# Designing a nanobody against the GldM C-terminal domain

## The target and its site

The target is the C-terminal domain of the gliding motility-associated protein GldM from Hymenobacter, or a stretch that may be one domain of it. GldM belongs to the machinery that drives gliding and protein secretion in Bacteroidetes.

Target sequence: MKKLLLPLALLSTEWASAQTACPVPQLKVFHNEQEISATGSPMVPTVTLKLTNDPACATPVSYQIKKAEMALIRGRRPVLPARLIQGSEVDMTSFAKYAQPGDRIYIEVLDMVATTAGSQAKPYQMVPEQNIHLNWVLTK

The site combines three surfaces. A loop from R74 to A82 carries three arginines (R74, R76, R77) followed by a mostly nonpolar run, P78, V79, L80, P81 and A82. Beside it, strands present A71, I73 and Y106 along with the charged E69, R104 and E108. Y98 adds an aromatic surface from a helix.

The binder is a nanobody, numbered sequentially along the chain shown.

Starting binder sequence: EVQLVESGGGLVQAGGSLRLSCAASGSTFSKDTVGWYRQAPGKQRVVVASIDDEGDTIYSNSVKGRFTISRDNAKNTVYLQMNSLKPEDTAVYYCWLARRILTDYWGQGTQVTVSS

Computed backbone of the complex, before any changes:
């Protein structure tokens, strides 16, 4: 992952306003159709990643994750290689074997499509400095 | 960019020992998590052991008590001491390094073959 330092142009990213009328969607994690708490939840054997509209969104947009990355983090460092996720369904077994309470699962969306009412799905332009991500803190 | 070069693989009889080495290029090795993965024929690449910048280790259950991971930060090198080798340890062993959360580097692999 490469992060670009952009100059202080505080007024706009033309991509965000041109793609949809909504703020960037929120990444959430579900197990068996129930959202789990990212601020503290135990490891589970499977999760579903979902993108939900920002509450300020006036027009419903449907989002579909195409690719994501996931890492198991202890302290400030990864414990294992990052995992590339195709789609939104994730088998957590490889991380579950080594995870400990206090670890976190870092998840970042790499590629997604958006569908507004009456339109076909089209790629969502990712803004480099406004990535869609989640830190899920693991408990017992 | 980081380059990883493994050495120390080979053919050994069951019950024997080998020591794998992996040399990393670059200047910040001491802050990286480094480790070893292996891939047996027809199987997925799986973790063997890792060691982070604070010295905390992870071992798969199949190698605990037999394998020891260590690092020498002065030489930018991670080691895997493999004792009491079994035929099921036969695999290509890959060195792995994580410098940042989503940036991983892999070596080319070294073959370990354990004959019965």
């Amino acid at each position: 992952m490469k992060k670009l330092l952009l100059p202080l142009a505080l007024l706009s990213t033309e991509w965000a306003s041109a793609q949809t009328a909504c703020p960037v969607p929120q990444l959430k994690v579900f197990h068996n159709e129930q959202e789990i708490s990212a601020t503290g939840s135990p490891m589970v054997p499977t999760v579903t990643l979902k993108l939900t509209n920002d509450p300020a969104c006036a027009t419903p947009v449907s989002y579909q994750i195409k690719k994501a990355e996931m890492a198991l983090i202890r302290g400030r460092r990864p414990v294992l290689p990052a995992r590339l996720i195709q789609g939104s369904e994730v088998d957590m077994t490889s991380f579950a074997k080594y995870a400990q309470p206090g670890d976190r699962i870092y998840i970042e969306v790499l590629d997604m499509v958006a569908t507004t009412a009456g339109s076909q799905a089209k790629p969502y332009q990712m803004v480099p400095e406004q990535n869609i991500h989640l830190n899920w803190v693991l408990t017992k | 960019e980081v380059q990883l070069v493994e050495s120390g693989g080979g053919l050994v009889q069951a019950g024997g020992s080998l020591r794998l080495s992996c040399a990393a290029s670059g200047s910040t090795f001491s802050k990286d998590t480094v480790g070893w993965y292996r891939q047996a024929p027809g199987k997925q690449r799986v973790v063997v052991a890792s060691i982070d910048d604070e010295g905390d280790t992870i071992y798969s259950n199949s190698v605990k008590g037999r394998f020891t991971i260590s690092r020498d930060n002065a030489k930018n090198t991670v080691y895997l001491q493999m004792n009491s080798l079994k035929p099921e340890d036969t695999a290509v062993y890959y060195c792995w390094l994580a410098r940042r959360i989503l940036t991983d580097y892999w070596g080319q692999g070294t073959q370990v073959t354990v004959s019965s």

In the starting model, binder W96, Y37 and W106 cover the target's proline-rich loop, while V47 and I58 reach Y98. Binder D53 forms a salt bridge with target R77, and I101 and L102 lie against the strands. All structures and all effects on binding described here are computed, and none has been measured in a laboratory.

## The end of CDR3, facing the strands

The first mutant is T103K, late in CDR3. T103 makes no lasting contact with the target in the starting model. Predicted affinity increases, and T103K becomes the current lead. K103 makes no lasting contact either, and the S50 side chain loses its hydrogen bond to the backbone of target V79. The contacts do not explain the gain.

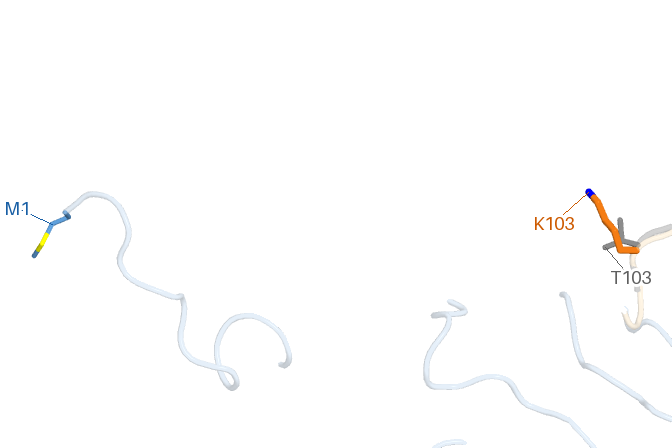
T103K close-up, with the old side chain in gray, the new one in orange and target residue M1 in blue. In every panel, a dashed line is a polar contact in that particular model; the text goes by what most predictions agree on, which may be fewer bonds.

The next mutant, I101T, changes a CDR3 residue whose nonpolar side chain sits against target I73 and Y106. Predicted affinity decreases sharply, so the current lead stays as it is. The model cannot place T101 reliably. Threonine is smaller and more polar than isoleucine, which probably suits this nonpolar contact poorly.

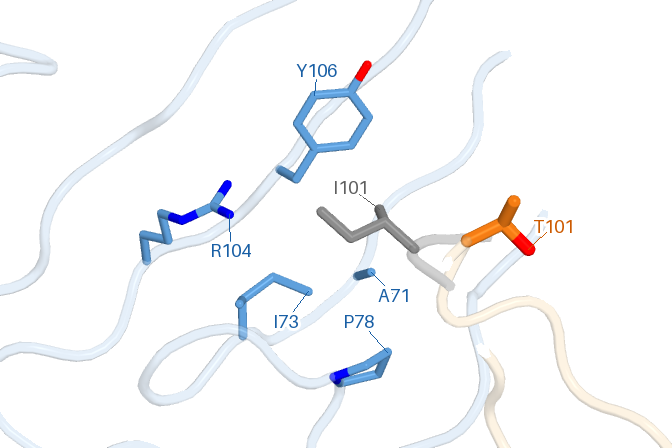
I101T, laid onto the earlier design's pose, with target residues A71, I73, P78, R104 and Y106.

I101M + K103T + D104N comes next. I101 still lies against I73 and Y106, K103 touches nothing lasting, and D104 meets P81 while its side chain hydrogen-bonds to the backbone of A82. Predicted affinity increases, and this triple mutant is the new current lead. M101 keeps both of its predecessor's contacts. N104 keeps the hydrogen bond and touches A82 as well as P81. Elsewhere, S50 regains its bond to V79 and D53 now lies against R77, though W96 loses V79. Methionine preserves the nonpolar character at 101, but the gain cannot be assigned to any one of the three mutations.

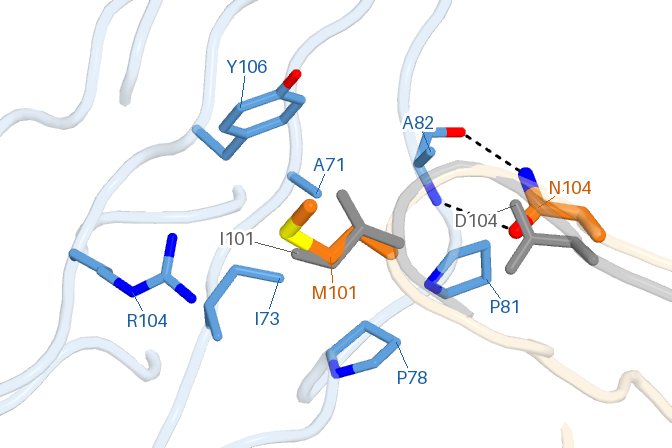
I101M and D104N, with target residues I73, Y106, P81 and A82 among those drawn.

N104S then tests position 104 alone, where the asparagine touches P81 and A82 and holds the backbone of A82. Predicted affinity decreases sharply, and the current lead is kept. S104 has only marginal contact with P81 and A82 and no hydrogen bond, and D53 also loses its contact and salt bridge with R77. The shorter serine side chain probably reaches the loop less well.

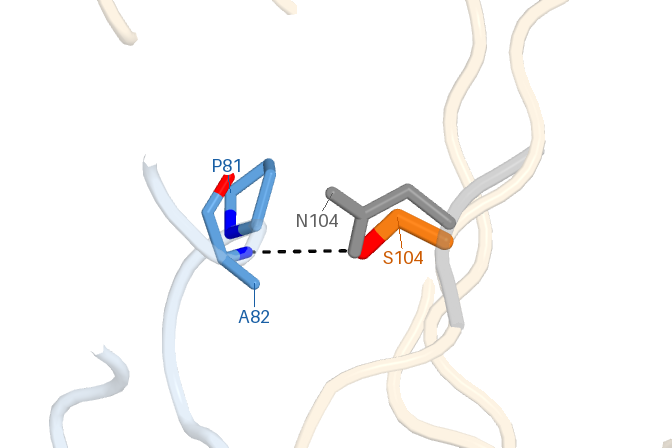
N104S, with target residues P81 and A82.

T33F + M101V + N104D spans two loops. T33, in CDR1, touches P78 and hydrogen-bonds to its backbone through the side chain; M101 and N104 hold the contacts already described. Predicted affinity again decreases sharply, leaving the current lead in place. None of the three new residues has a reliable position in the model. Phenylalanine is much larger than threonine and has no hydroxyl to replace the lost bond, a likely handicap, although the three effects cannot be separated.

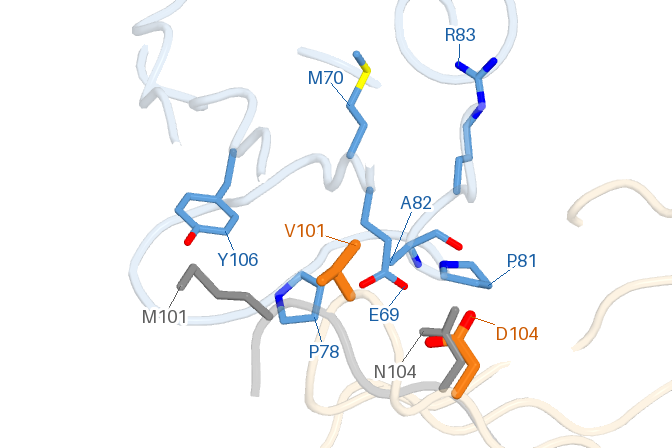
M101V and N104D, laid onto the earlier design's pose, with target residues I73's neighbour Y106, P81 and A82 among those drawn.

## Where CDR2 and CDR3 flank the loop

D53W + L102Y changes one residue on each side of the site. D53, in CDR2, touches R77 and forms a salt bridge with it; L102, in CDR3, contacts E69, A82, Y106 and E108. The outcome is a large decrease in predicted affinity, and the current lead does not change. W53 lies against R77 and P78, while Y102 keeps only Y106. Binder D52 and E54 both form salt bridges with R77, but the backbone hydrogen bond from K31 to R77 disappears. Since other acids take over the charge pairing, the narrower contact at 102 may matter more, though this pair cannot settle it.

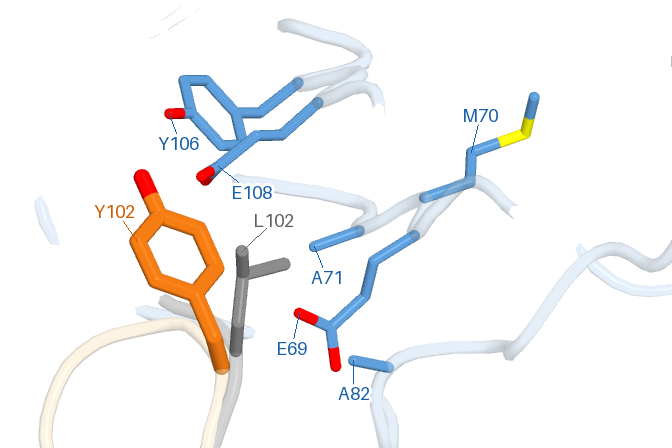
L102Y, with target residues E69, A82, Y106 and E108 among those drawn.

I58Y is a single mutation in CDR2, where I58 rests against V79, L80 and Y98. Predicted affinity decreases sharply, and the current lead carries on unchanged. The model gives Y58 no dependable position. Tyrosine is bulkier and more polar than isoleucine, so it may not fit this nonpolar spot.

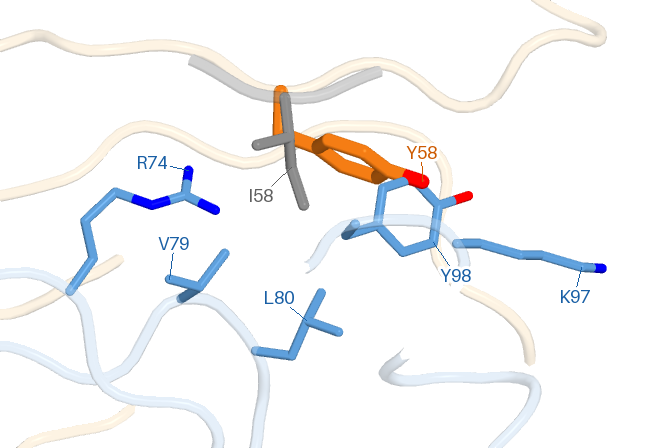
I58Y, laid onto the earlier design's pose, with target residues R74, V79, L80, K97 and Y98.

K31W + R100Y + L102H follows. K31, in CDR1, hydrogen-bonds to R77 through its backbone, R100 only grazes P78, and L102 has its broad contact with the strands. This mutant too shows a sharp decrease in predicted affinity, and the current lead remains. W31 keeps the backbone bond and Y100 still only grazes P78. H102 gains a hydrogen bond to E108 but otherwise touches only Y106. The polar histidine probably gives up more nonpolar contact than its new bond repays, with the other two mutations leaving some doubt.

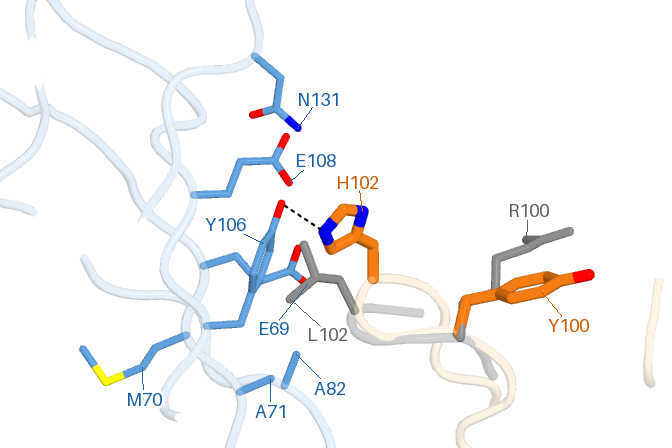
R100Y and L102H, with target residues E69, A82, Y106 and E108 among those drawn.

## Charge and size around the arginine loop

D53N + N104R alters charge at two contact points: D53 pairs with R77, and N104 holds P81 and A82. Predicted affinity decreases sharply, and the current lead is retained. R104 keeps the earlier contacts and adds a salt bridge with E69, yet N53 hardly meets R77. Asparagine has no charge to pair with arginine, which may be the greater loss, but the pair does not isolate it.

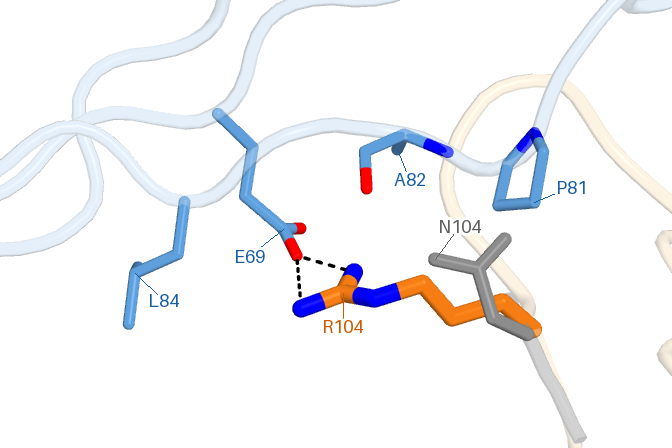
N104R, with target residues E69, P81, A82 and L84.

S50L + R100A + N104S reaches into CDR2, where the S50 side chain hydrogen-bonds to the backbone of V79. R100 still only grazes P78, and N104 holds P81 and A82. Predicted affinity falls sharply once more, so the current lead stands. None of the new residues is placed reliably. N104S is already unfavorable alone, and leucine cannot replace the hydrogen bond from S50, so at least two losses may be combined here.

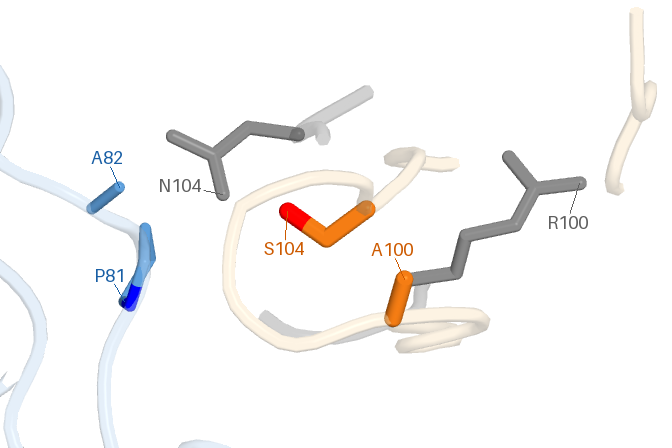
R100A and N104S, with target residues P81 and A82.

In T33F + I58L + R100G, T33 begins with its contact and hydrogen bond at P78, I58 with V79, L80 and Y98, and R100 with its slight touch on P78. The result is another large decrease in predicted affinity, and the current lead is not replaced. All three new residues lack a trustworthy position. The loss of the threonine hydroxyl and the added bulk at 33 are plausible causes, but I58L and R100G cannot be judged from this mutant.

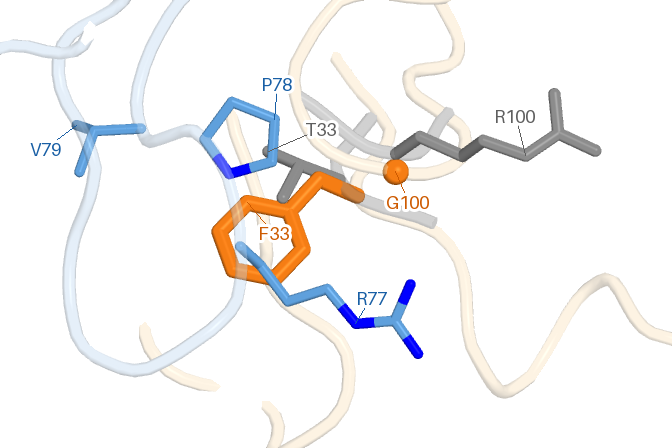
T33F and R100G, with target residues R77, P78 and V79.

D52T is a single mutation in CDR2, at a residue with no lasting target contact in the current lead. Predicted affinity increases, and D52T joins the current lead. T52 now rests against R77, and W96 recovers its contact with V79, while A98 loses P78. The small threonine may simply offer a better surface here, even though it removes a negative charge close to an arginine.

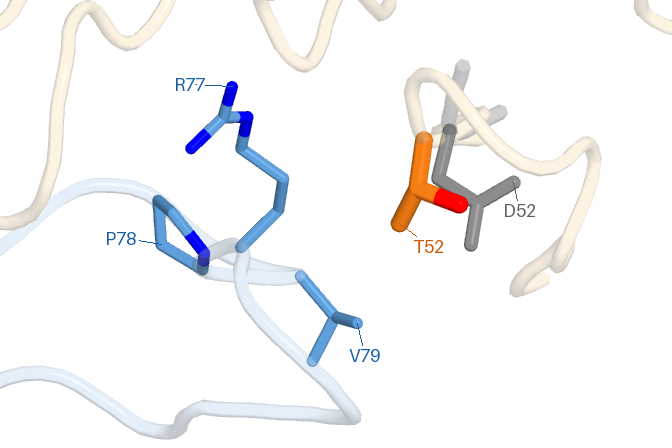
D52T, with target residues R77, P78 and V79.

S50W returns to the residue whose side chain hydrogen-bonds to the backbone of V79. Predicted affinity decreases sharply, and the current lead is unaffected. W50 cannot be placed with any assurance. Tryptophan is far larger than serine, and the likely problem is a lack of room.

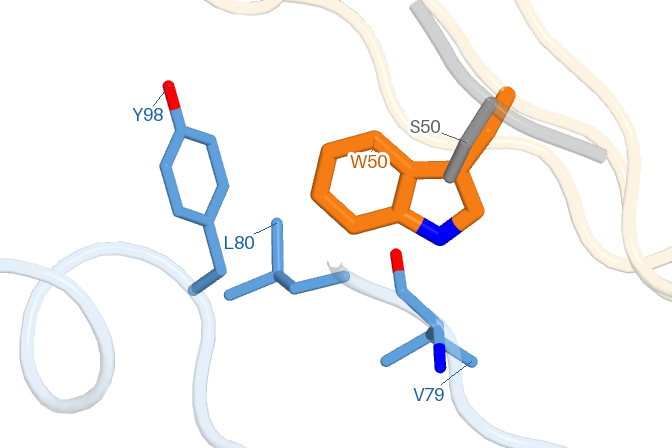
S50W, with target residues V79, L80 and Y98.

## CDR1 and CDR2 against R74, R76 and R77

K31D + D56Y alters two residues facing the arginines. K31 holds R77 through its backbone, and D56 lies against R74. Predicted affinity increases, and both mutations enter the current lead. D31 keeps the backbone bond and Y56 keeps R74. E54 gains a side-chain hydrogen bond to the backbone of R76, while the D53 salt bridge moves from R77 to R76. Replacing a positive charge with a negative one near several arginines probably helps, though D56Y may contribute too.

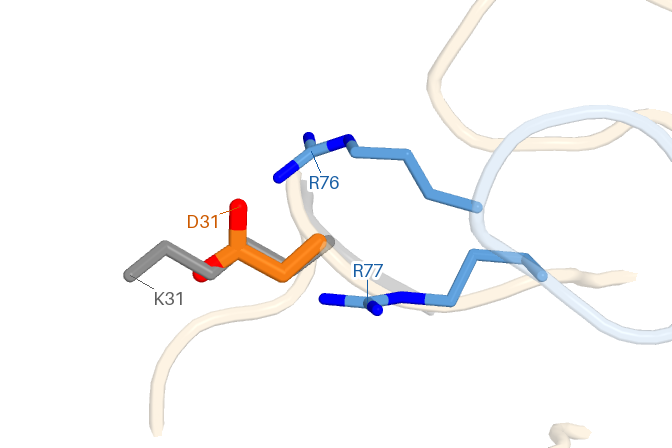
K31D, with target residues R76 and R77.

T33Y + S50V + D53Q changes three polar contacts at once: T33 to P78, S50 to V79, and D53 to R76 and R77. Predicted affinity decreases sharply, and the current lead holds. The model fixes none of the replacements reliably. Valine cannot make the S50 side-chain bond and glutamine carries no charge for the arginines, so several losses may add up.

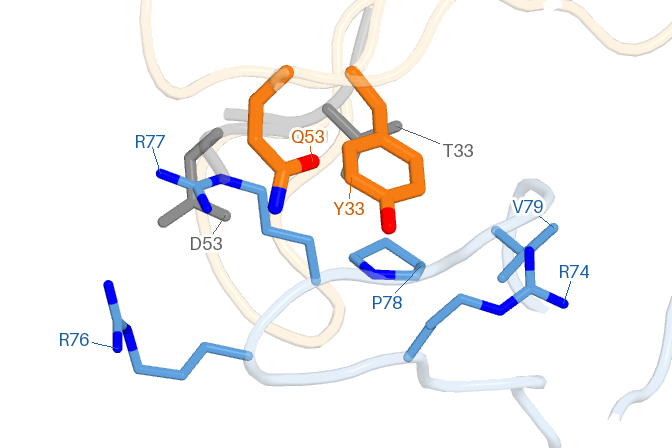
T33Y and D53Q, with target residues R74, R76, R77, P78 and V79.

D53L + A98D + L102I touches both sides of the loop. D53 pairs with R76 and lies against R77, A98 makes slight contact with P78, and L102 meets E69, A82, Y106 and E108. Predicted affinity drops by a large margin, so the current lead persists. D98 gains a salt bridge with R77 and lies against P78, and M101 also reaches P78. Against that, L53 barely meets R76, I102 keeps only E69, and N104 loses its bond to A82. The new charge pair at 98 does not appear to offset these losses.

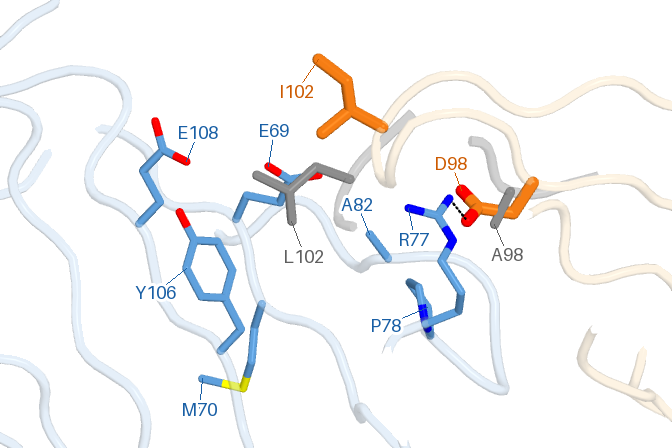
A98D and L102I, with target residues E69, R77, P78, A82, Y106 and E108 among those drawn.

Y56D + R100D + M101V begins with Y56 against R74, R100 grazing R77 and P78, and M101 against I73 and Y106. Predicted affinity decreases, less severely than in the previous mutant, and the current lead is kept. All three replacements retain those contacts, but D53 no longer lies against R77 and E54 loses its bond to R76. The changed positions' own contacts do not explain the decrease.

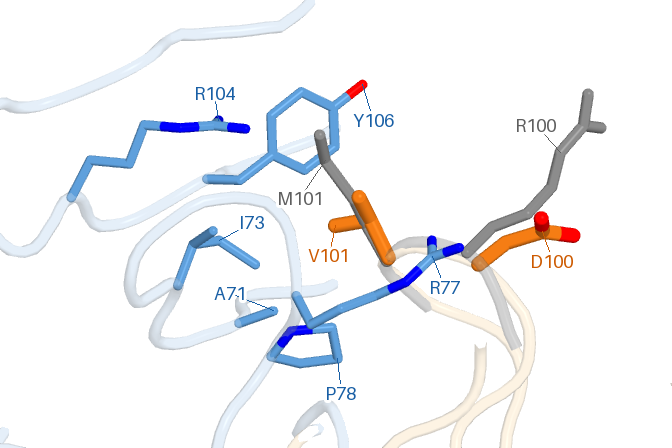
R100D and M101V, with target residues I73, R77, P78 and Y106 among those drawn.

T33S + S50T + R100G makes small changes in all three loops. T33 and S50 hydrogen-bond through their side chains to the backbones of P78 and V79, and R100 has only slight contact with R77 and P78. Predicted affinity increases, and this mutant becomes the current lead. S33 keeps its contacts, T50 keeps its bond and also rests against V79, and G100 still makes only slight contact. T52 gains V79, while E54 loses its bond to R76. Threonine's extra nonpolar surface at 50 may help, but the three mutations were not separated.

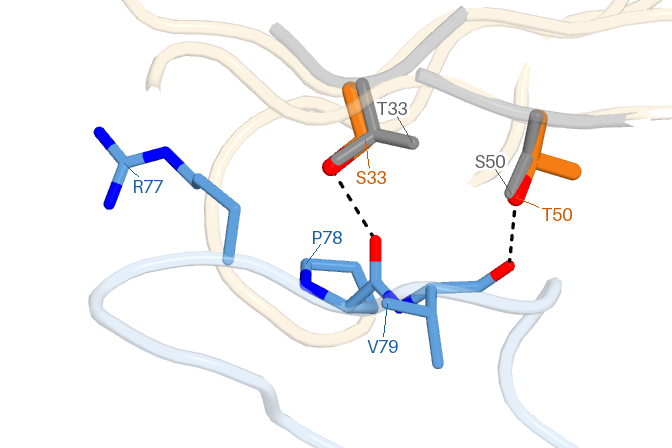
T33S and S50T, with target residues R77, P78 and V79.

## The final complex

That last lead is the best design overall, with a predicted affinity far above that of the starting binder. It differs from the start by K31D, T33S, S50T, D52T, D56Y, R100G, I101M and D104N; position 103 is threonine again.

Final binder sequence: EVQLVESGGGLVQAGGSLRLSCAASGSTFSDDSVGWYRQAPGKQRVVVATITDEGYTIYSNSVKGRFTISRDNAKNTVYLQMNSLKPEDTAVYYCWLARGMLTNYWGQGTQVTVSS

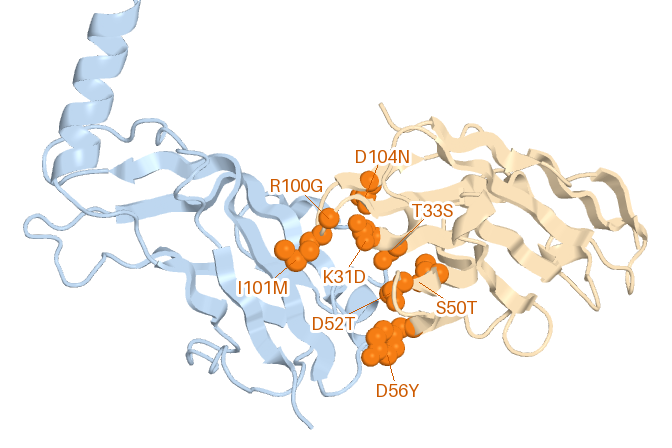
The whole final complex, with the target in pale blue, the binder in pale orange and the side chains that differ from the start as orange spheres.

## What this target wants from a binder

The predictions favor a nonpolar core, small hydrogen-bonding residues beside the loop, and acids facing the arginines.

The core rests on binder W96, Y37, W106, V47 and I58, which cover P78 to P81 and Y98. Isoleucine is the favored choice at 58: tyrosine is strongly unfavorable alone, and leucine appears only in an unfavorable combination. Against I73 and Y106, position 101 wants a nonpolar side chain such as isoleucine or methionine. Threonine alone is strongly unfavorable there, and valine is unproven because it appears only in unfavorable combinations. Leucine at 102 spans E69, A82, Y106 and E108; tyrosine, histidine and isoleucine all narrow that contact, always alongside other mutations.

Positions 33 and 50 favor small hydroxyl side chains that bond to the backbones of P78 and V79. Tryptophan at 50 is clearly disfavored, and the other large or nonpolar choices at these two positions occur only in unfavorable combinations. At 104, asparagine is the best supported choice, since serine alone costs a great deal, and arginine's salt bridge with E69 does not rescue the mutant that carries it.

Facing R76 and R77, aspartate at 53 is worth keeping: every mutant that replaces it is predicted to be much weaker, though never with that mutation alone. Aspartate at 31 and tyrosine at 56 are favored as a pair. More acid is not always better, because threonine improves on aspartate at 52. Position 100 makes only slight contact and accepts glycine in the final design, while position 103 touches nothing lasting and remains an open question.